The target is a bacterial mobilisation domain-containing protein from Pseudovibrio, or possibly one domain of it: MKIDKTNFKFGRGKNERTAAFNLYMPLSVIADIKKRANKLNWKYGHYVAYVYENVAHPDPTKLTAIDELKKINHDQARLGNLLNAGLADTAVRANHEEMEQLLRAIRDTQTQIKAKVMAL

The starting design is an 81-residue minibinder: SKEKKALKLLKKAAKLWEKIAKQIEGGEEPDFDEQLKKLEKFLKEIGDDEPLIKELLKAIIELLKINKKQIKKIDKAEKKR

Co-folded model of the target and the binder:
């Protein structure tokens, strides 16, 4: 680990010890980091650390909620198909309980979506 | 009959719902406003003589309204700006 003598004065206290950390990044991103840091007369690591401390970070809970909502959307398509197929059956009126089960499934789907959207 | 009319309207709604749900699953953006307008018209036409069928249609409409909002939030959460 290589120690850098550059002072950091934000986020994690002053005069923190530093080290080298190698990253692969798109060349356009690297160029933009250098350009912006040079305009401020800042070291590149200082600029990156400053941006890191001042932005919202990806949230694993939000990413999980997105995946779960997409699965619910898939299951929702299946529920629509089941209702459509069931209505083609001449016994649909005689099977009142099946229609009530579909209504409950739709309501449960609504509740699940609302709850998971709150994590976004 | 009133029951037959209500089932026919629910059948139309189920087809719209199935199509919309498949578009969402496939990453396409449905025209929610146009389809919700059609579904609200179906709801007015059903009347009160078939309460379970009416409640099913209401539930489908409410779900699609929720989907419209959900998709906007998912898109924002996935986009970089």
């Amino acid at each position: 680990m290589k120690i850098d003598k550059t002072n950091f004065k934000f986020g994690r206290g002053k005069n923190e010890r530093t080290a080298a950390f190698n990253l692969y990044m798109p060349l356009s991103v690297i160029a933009d980091i250098k350009k912006r840091a040079n305009k401020l007369n800042w070291k590149y690591g200082h600029y990156v650390a400053y941006v890191y401390e001042n932005v919202a970070h990806p949230d694993p809970t939000k990413l999980t909620a997105i995946d779960e909502l997409k699965k619910i959307n898939h299951d929702q398509a299946r529920l629509g198909n089941l209702l459509n197929a069931g209505l083609a059956d001449t016994a649909v009126r005689a099977n009142h309980e099946e229609m009530e089960q579909l209504l409950r499934a739709i309501r449960d789907t609504q509740t699940q979506i609302k709850a998971k959207v709150m994590a976004l | 009959s009133k029951e037959k009319k209500a089932l026919k309207l629910l059948k139309k709604a189920a087809k719209l719902w199935e199509k919309i749900a498949k578009q969402i699953e496939g990453g396409e953006e449905p025209d929610f406003d146009e389809q919700l307008k059609k579904l609200e018209k179906f709801l007015k036409e059903i009347g009160d003589d078939e309460p379970l069928i009416k409640e099913l249609l209401k539930a489908i409409i409410e779900l699609l309204k929720i989907n419209k909002k959900q998709i906007k939030k998912i898109d924002k959460a996935e986009k970089k700006r």

The site is a long, largely helical surface. The binder's first helix follows the target from Asn73 to Leu87, setting binder Trp17 among target Gln76, Leu79, Gly80, Leu83 and Ile106. Its third helix runs along a hydrophobic strip that includes target Met99, Leu102, Leu103, Ile106, Ile113 and Val117, while binder glutamates pair with target Lys70, Arg93, Arg107 and Lys114. All structures here are computed, and every binding outcome is inferred from them, with nothing measured.

Each variant is compared with the parent sequence, meaning the best design so far. Changes always name binder residues.

The first change, p.Glu18Ile, gives a large predicted gain. In the binder's first helix, Glu18 lies against target Asn81 and hydrogen-bonds to target Asn84. Isoleucine gives up that bond but covers target Gly80 as well as Asn81, and binder Glu55 picks up a contact with target Leu103. Glycine leaves the helix backbone exposed, and an uncharged neighbour may suit that surface better than a carboxylate, which is costly to withdraw from water. This variant becomes the parent sequence.

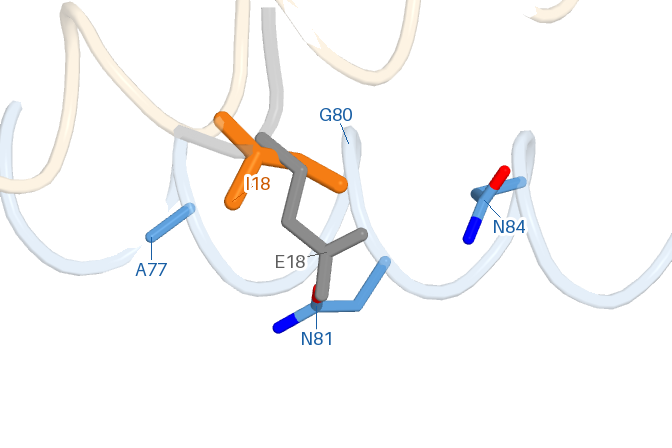
The p.Glu18Ile change, with the old side chain in gray, the new one in orange, and target Ala77, Gly80, Asn81 and Asn84 in blue. Throughout, dashed lines are the polar contacts of just the one model drawn; only those that persist from model to model count as bonds in the text.

With p.Leu52Gln, predicted binding is about the same. Leu52, in the binder's third helix, rests against target His96, Met99 and Glu100. Glutamine stays against the first two and hydrogen-bonds to His96 and Glu100. These polar partners may compensate for the loss of a hydrophobic side chain. The parent sequence keeps leucine.

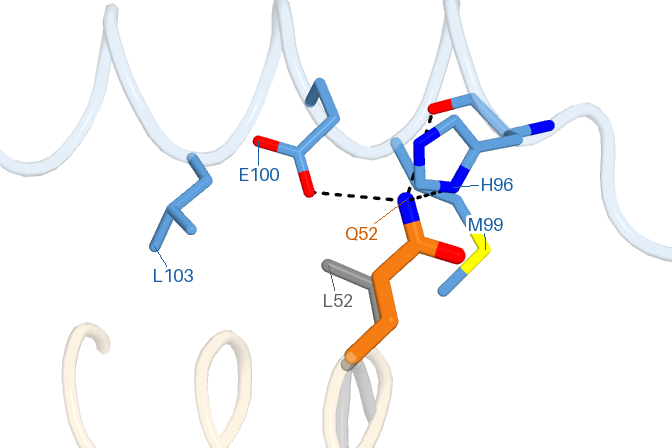
The p.Leu52Gln change beside target His96, Met99, Glu100 and Leu103.

The change p.Glu25Gln leaves the prediction level and is not kept. At this first-helix position, both side chains touch target His74 and hydrogen-bond to it. The amide is close to the acid in shape, which suggests that the contact has little need of a negative charge.

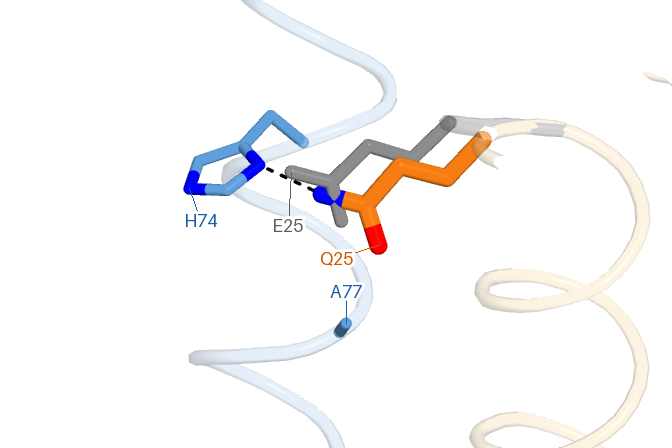
The p.Glu25Gln change with target His74 and Ala77.

Next, p.Ile18Asn makes no appreciable predicted difference. Asparagine still covers target Gly80 and adds hydrogen bonds to target Asn81, although binder Lys11 loses its bonds to target Asn84 and binder Glu3 its salt bridge to target Arg93. Since a polar residue does as well as isoleucine, the earlier gain probably owes more to removing glutamate than to adding hydrophobicity. Binder Ile18 stays.

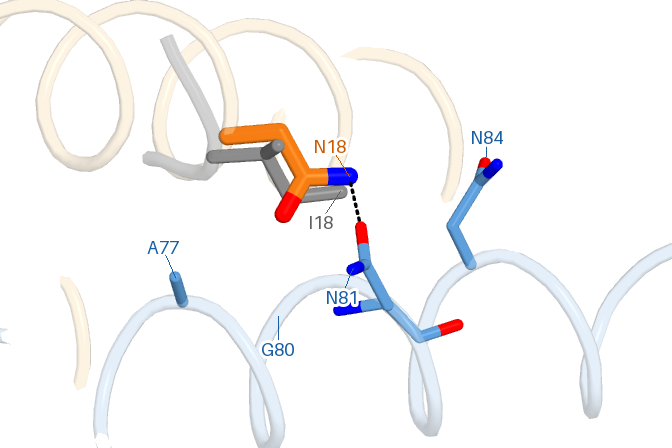
The p.Ile18Asn change near target Gly80, Asn81 and Asn84.

Together, p.Ala14Leu and p.Ile74Gln are predicted to be neutral. In the first helix, binder Ala14 touches target Leu83 and Asn84, whereas leucine reaches Asn84 and Leu102. In the third, binder position 74 trades target Leu69 for target Ile66. The two changes could each be harmless or could cancel out, and neither is carried forward.

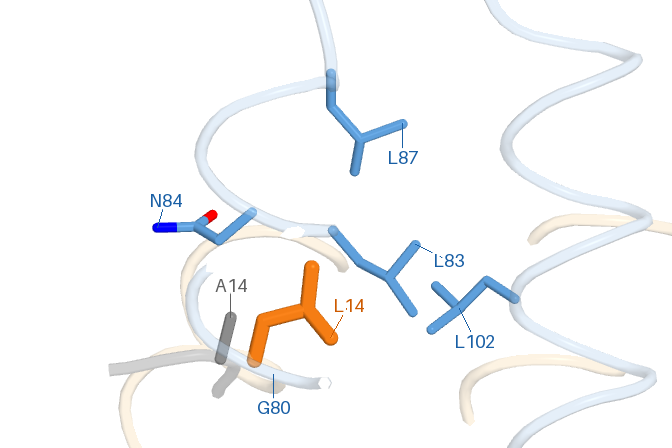
The p.Ala14Leu change among target Gly80, Leu83, Asn84, Leu87 and Leu102.

The variant p.Glu55Val brings a large predicted loss and is set aside. From the third helix, binder Glu55 lies against target Leu103 and forms a salt bridge with target Arg107. Valine holds neither contact, the binder shifts, and its Leu10 and Leu56 part from target Leu83 and Leu102, respectively. A short, branched, uncharged side chain seems unable to replace glutamate's reach and charge.

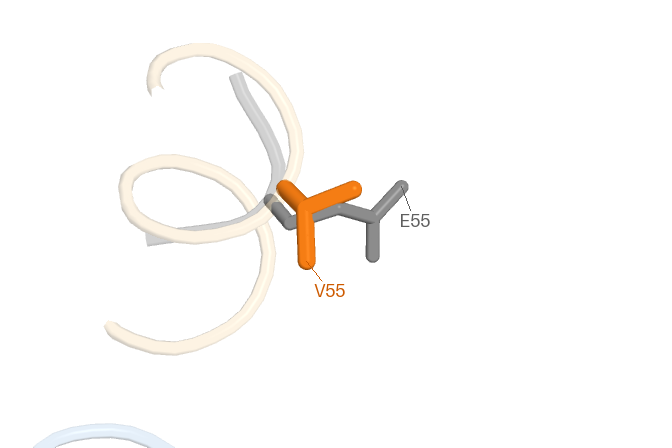
The p.Glu55Val change, with the old binder laid onto the new pose and no target residue near enough to draw.

Combining p.Leu56Ala with p.Ile66Phe produces a large predicted loss. In the parent sequence, binder Leu56 nestles among target Met99, Leu102 and Leu103, while binder Ile66 meets target Gln110, Ile113 and Lys114. The variant cannot be placed reliably, so its contacts are unknown. Alanine may leave a hollow and phenylalanine may crowd its neighbours, but their effects cannot be separated. Both are dropped.

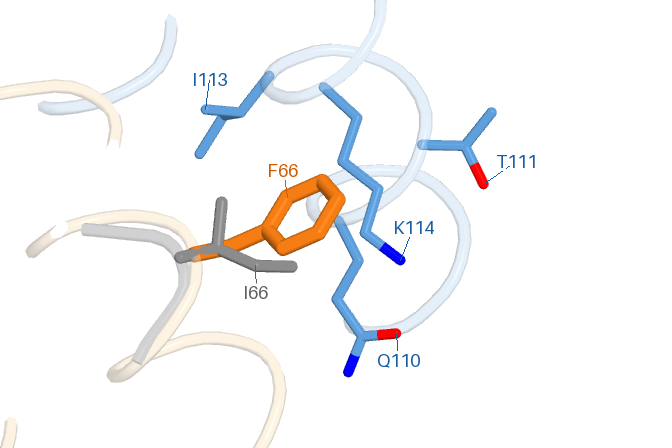
The p.Ile66Phe change near target Gln110, Ile113 and Lys114, with the variant laid onto the parent's pose.

For p.Ile53Tyr, the prediction is essentially unchanged. Binder Ile53, in the third helix, has no consistent partner in the parent sequence. Tyrosine extends to target Ala94 and hydrogen-bonds to its backbone. An added contact does not necessarily improve a design, and this one is not retained.

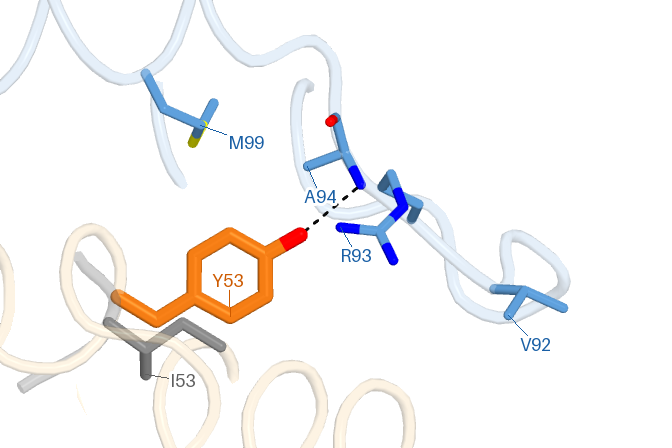
The p.Ile53Tyr change beside target Val92, Arg93, Ala94 and Met99.

The pair p.Ala21Leu and p.Ile60Phe shows a large predicted loss and is discarded. Binder Ala21 sits against target Gln76 and Ala77 from the first helix, and binder Ile60 only grazes target Leu83 and Ile106 from the third. No dependable arrangement emerges for the variant. Both replacements add bulk, so either might prevent the helices from settling together.

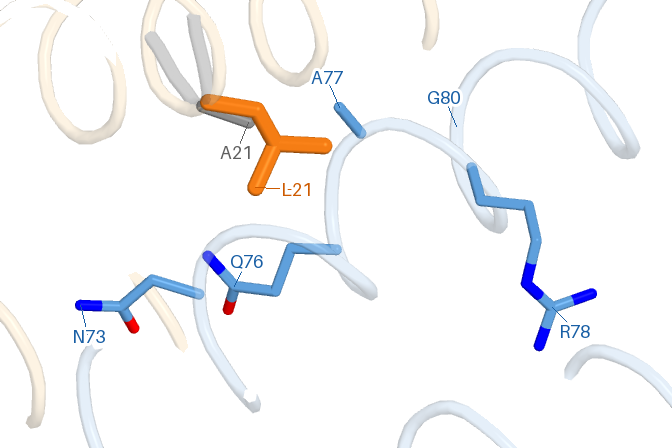
The p.Ala21Leu change near target Asn73, Gln76, Ala77 and Gly80, with the variant superposed on the parent's pose.

With p.Glu55Tyr comes a predicted loss, so glutamate stays. The tyrosine only brushes target Leu103 and Arg107, and the salt bridge is gone. A small side chain and a large aromatic one have now both fallen short here, which points to the charge pairing as the useful feature.

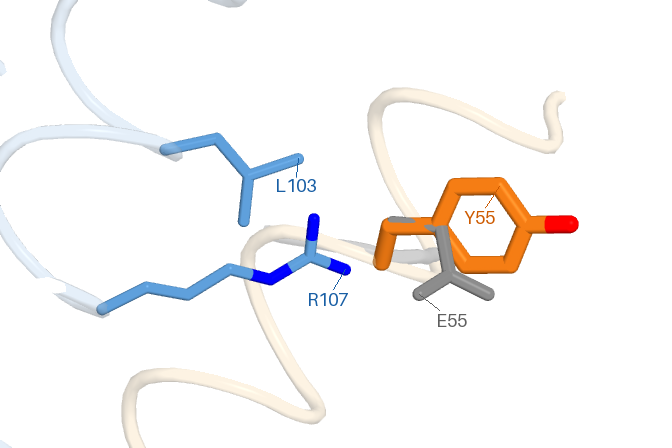
The p.Glu55Tyr change with target Leu103 and Arg107.

Making p.Leu56Glu alongside p.Gln70Met leads to a large predicted loss. Binder Glu56 still touches target Met99 and Leu103 but misses Leu102, and it puts a charge in a hydrophobic patch. Further along the third helix, binder Met70 preserves glutamine's contacts with target Leu69, Ile113 and Val117 but lacks its hydrogen bond to Asn73. Either cost could matter, and neither change is kept.

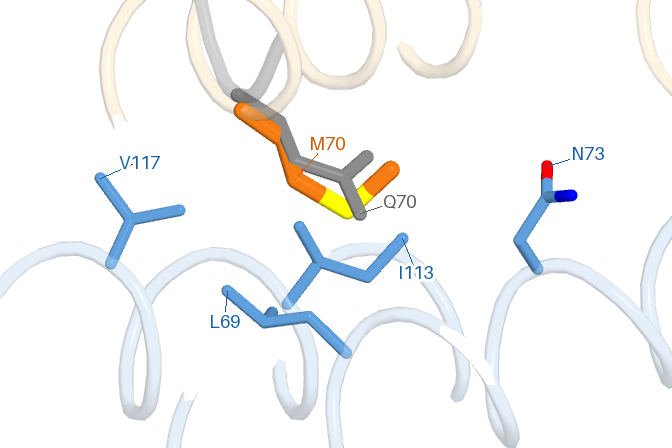
The p.Gln70Met change among target Leu69, Asn73, Ile113 and Val117.

The variant carrying p.Gln70Val and p.Glu78Leu registers a predicted loss. Valine keeps target Leu69 and Val117 but loses Ile113 and the bond to Asn73. Near the end of the third helix, leucine finds no lasting partner where binder Glu78 forms a salt bridge with target Lys70. Each change removes a polar interaction, so the responsibility may be shared. The parent sequence stands.

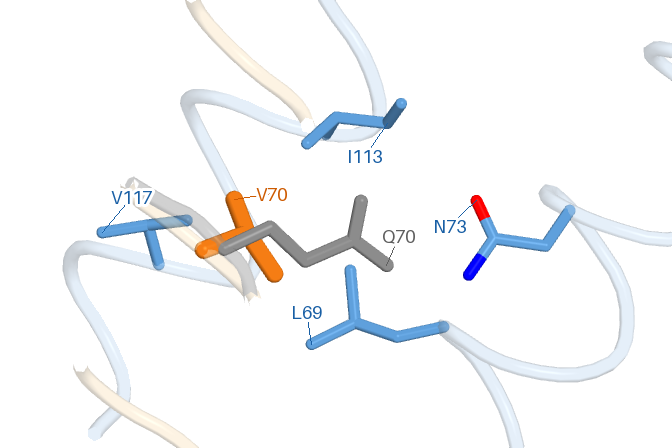
The p.Gln70Val change with target Leu69, Asn73, Ile113 and Val117.

The change p.Lys15Ala is neutral in the prediction and is not adopted. Binder Lys15, in the first helix, only skims target Asn84, and alanine makes no regular contact. Binder Lys11 also loses its hydrogen bonds to that asparagine, suggesting that they contribute little.

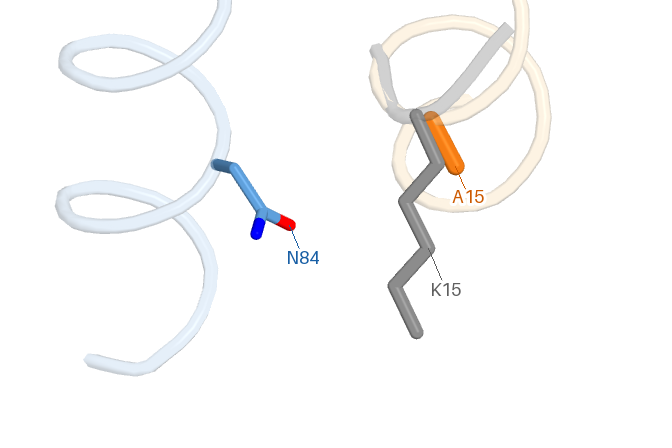
The p.Lys15Ala change beside target Asn84.

For p.Glu55Lys with p.Ala59Leu, the result is a large predicted loss. The parent sequence pairs binder Glu55 with target Arg107, while binder Ala59 lies against target Ile106 and makes a backbone hydrogen bond to target Gln110. The variant's placement is too uncertain to read contacts from. Repulsion between lysine and arginine is plausible, as is crowding by leucine, and both changes are left behind.

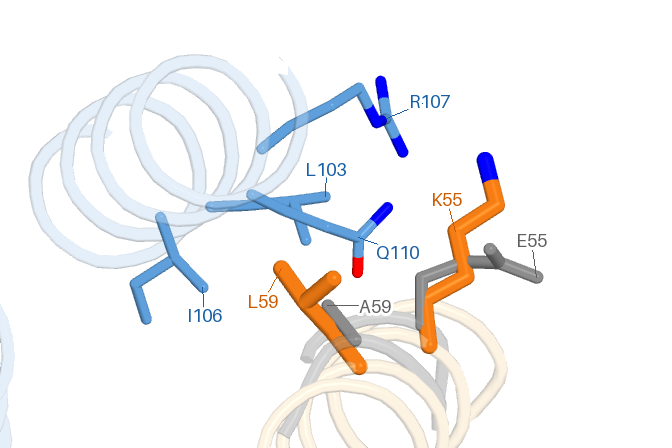
The p.Glu55Lys and p.Ala59Leu changes near target Leu103, Ile106, Arg107 and Gln110, with the variant laid onto the parent's pose.

Pairing p.Glu3Tyr with p.Ile18Gln yields a predicted loss, and neither is kept. Early in the first helix, binder Glu3 forms a salt bridge with target Arg93, whereas tyrosine just grazes target Met99. Binder Gln18 touches target Gly80 and Asn84 and hydrogen-bonds to Asn81, while binder Lys11 loses its bonds to target Asn84. The neutral p.Ile18Asn variant sheds the same salt bridge and bonds, so the contacts do not readily explain this loss.

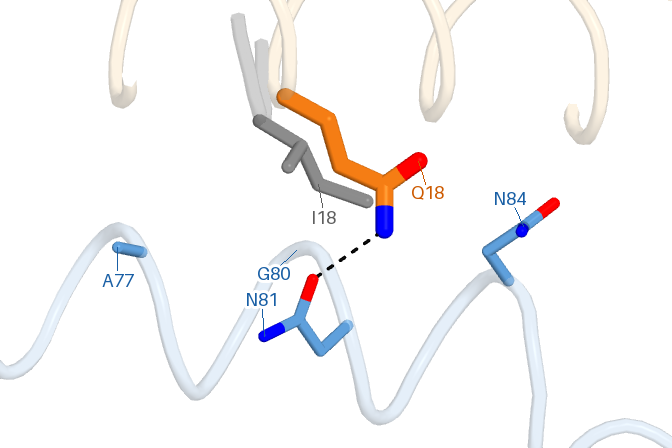
The p.Ile18Gln change near target Gly80, Asn81 and Asn84.

Together, p.Lys11Glu and p.Ile74Leu give a predicted gain. Binder Lys11 hydrogen-bonds to target Asn84 and leans on target Leu87, but glutamate scarcely reaches either. At the other end of the site, binder Leu74 keeps isoleucine's contact with target Leu69 and adds target Ile66, which binder Ala77 now touches too. Broader hydrophobic packing may outweigh the lost polar contacts, including that of binder Glu3 with target Arg93, though neither change is tested alone. Both enter the parent sequence.

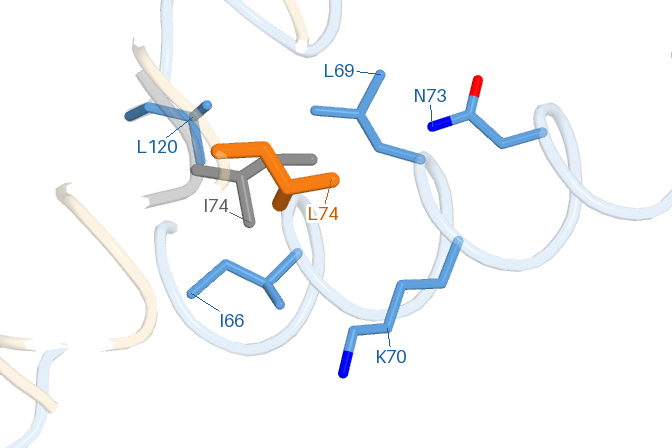
The p.Ile74Leu change among target Ile66, Leu69, Lys70, Asn73 and Leu120.

The change p.Ala77Leu causes a large predicted loss. Late in the third helix, binder Ala77 touches target Ile66 and Leu120, and leucine keeps both while adding target Lys62. Far away, binder Trp17 gains target Leu83 but loses its hydrogen bond to target Gln76. The local contacts do not explain the result, though extra bulk might subtly alter how the binder sits. Alanine stays.

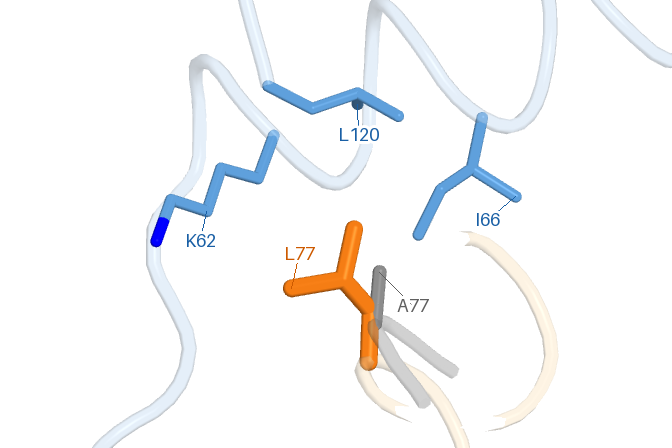
The p.Ala77Leu change with target Lys62, Ile66 and Leu120.

With p.Ile66Leu, predicted binding holds steady. Leucine at this third-helix position retains target Gln110 and Lys114 but loses Ile113, and binder Gln70 slips off target Leu69. The position appears to tolerate another aliphatic side chain of the same size, but the parent sequence is left as it is.

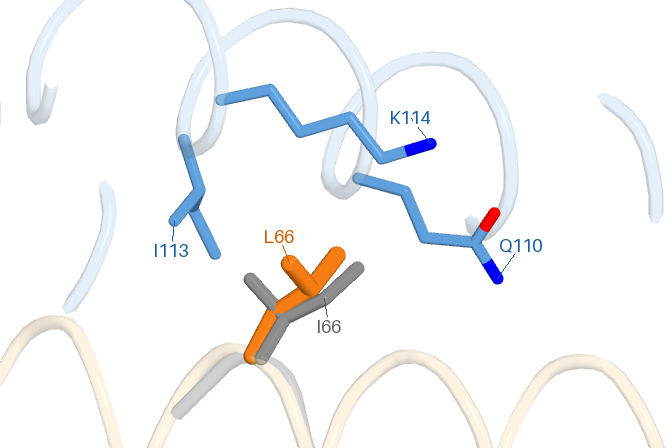
The p.Ile66Leu change beside target Gln110, Ile113 and Lys114.

The combination of p.Trp17Tyr and p.Leu63Ala results in a large predicted loss and is not kept. Binder Trp17 hydrogen-bonds to target Gln76 and also covers Leu79, Gly80 and Ile106; tyrosine instead meets target Leu102, Ala105 and Ile106. Binder Leu63 fits against target Ile106, Thr109 and Gln110; alanine merely brushes target Leu79. The binder moves, and its Ala21, Ile24 and Glu25 lose contacts with target Gln76, Asn73 and His74, respectively. Shrinking both side chains probably underfills the centre of the interface, although the share of each is unknown.

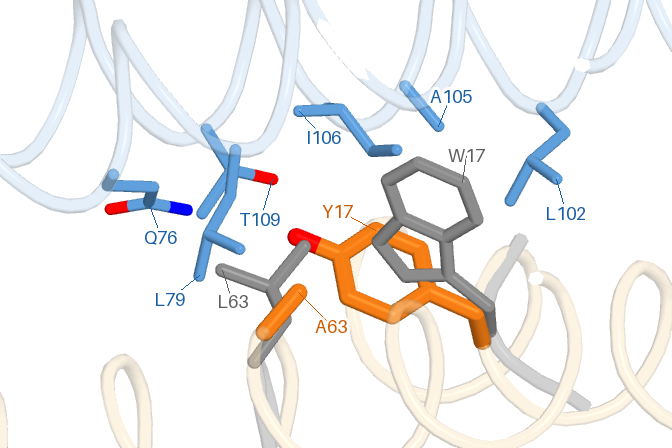
The p.Trp17Tyr and p.Leu63Ala changes near target Gln76, Leu79, Leu102, Ile106 and Thr109, with the old binder laid onto the new pose.

The best design overall carries p.Lys11Glu, p.Glu18Ile and p.Ile74Leu, with a confidently modelled interface and a large predicted gain over the start: SKEKKALKLLEKAAKLWIKIAKQIEGGEEPDFDEQLKKLEKFLKEIGDDEPLIKELLKAIIELLKINKKQIKKLDKAEKKR

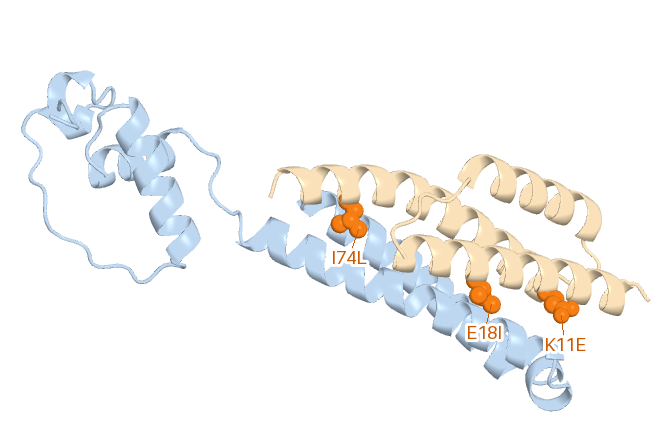
The whole final complex, with the target in pale blue, the binder in pale orange, and side chains that differ from the start as orange spheres.

For this target, the predictions favor a binder with a well-filled hydrophobic centre. Binder Trp17 and Leu63 supply bulk around target Ile106, binder Leu56 covers target Met99, Leu102 and Leu103, and binder position 66 accepts isoleucine or leucine. Opposite target Gly80 and Asn81, binder position 18 does better uncharged, with isoleucine and asparagine about equal. Binder Leu74, spanning target Ile66 and Leu69, is favored in company with binder Glu11.

Among polar contacts, the clearest predicted preference is for binder Glu55 opposite target Arg107. Binder Gln70 and Glu78, facing target Asn73 and Lys70, also look worth keeping, whereas binder positions 15, 25, 52 and 53 tolerate the replacements tried. The predictions favor a small residue at binder position 77, and possibly at 21 and 59. They argue against enlarging those alanines, removing the acid at 55, or shrinking or charging the central hydrophobic residues, bearing in mind that the evidence for binder positions 17, 21, 56, 59, 63, 70 and 78 comes only from paired changes.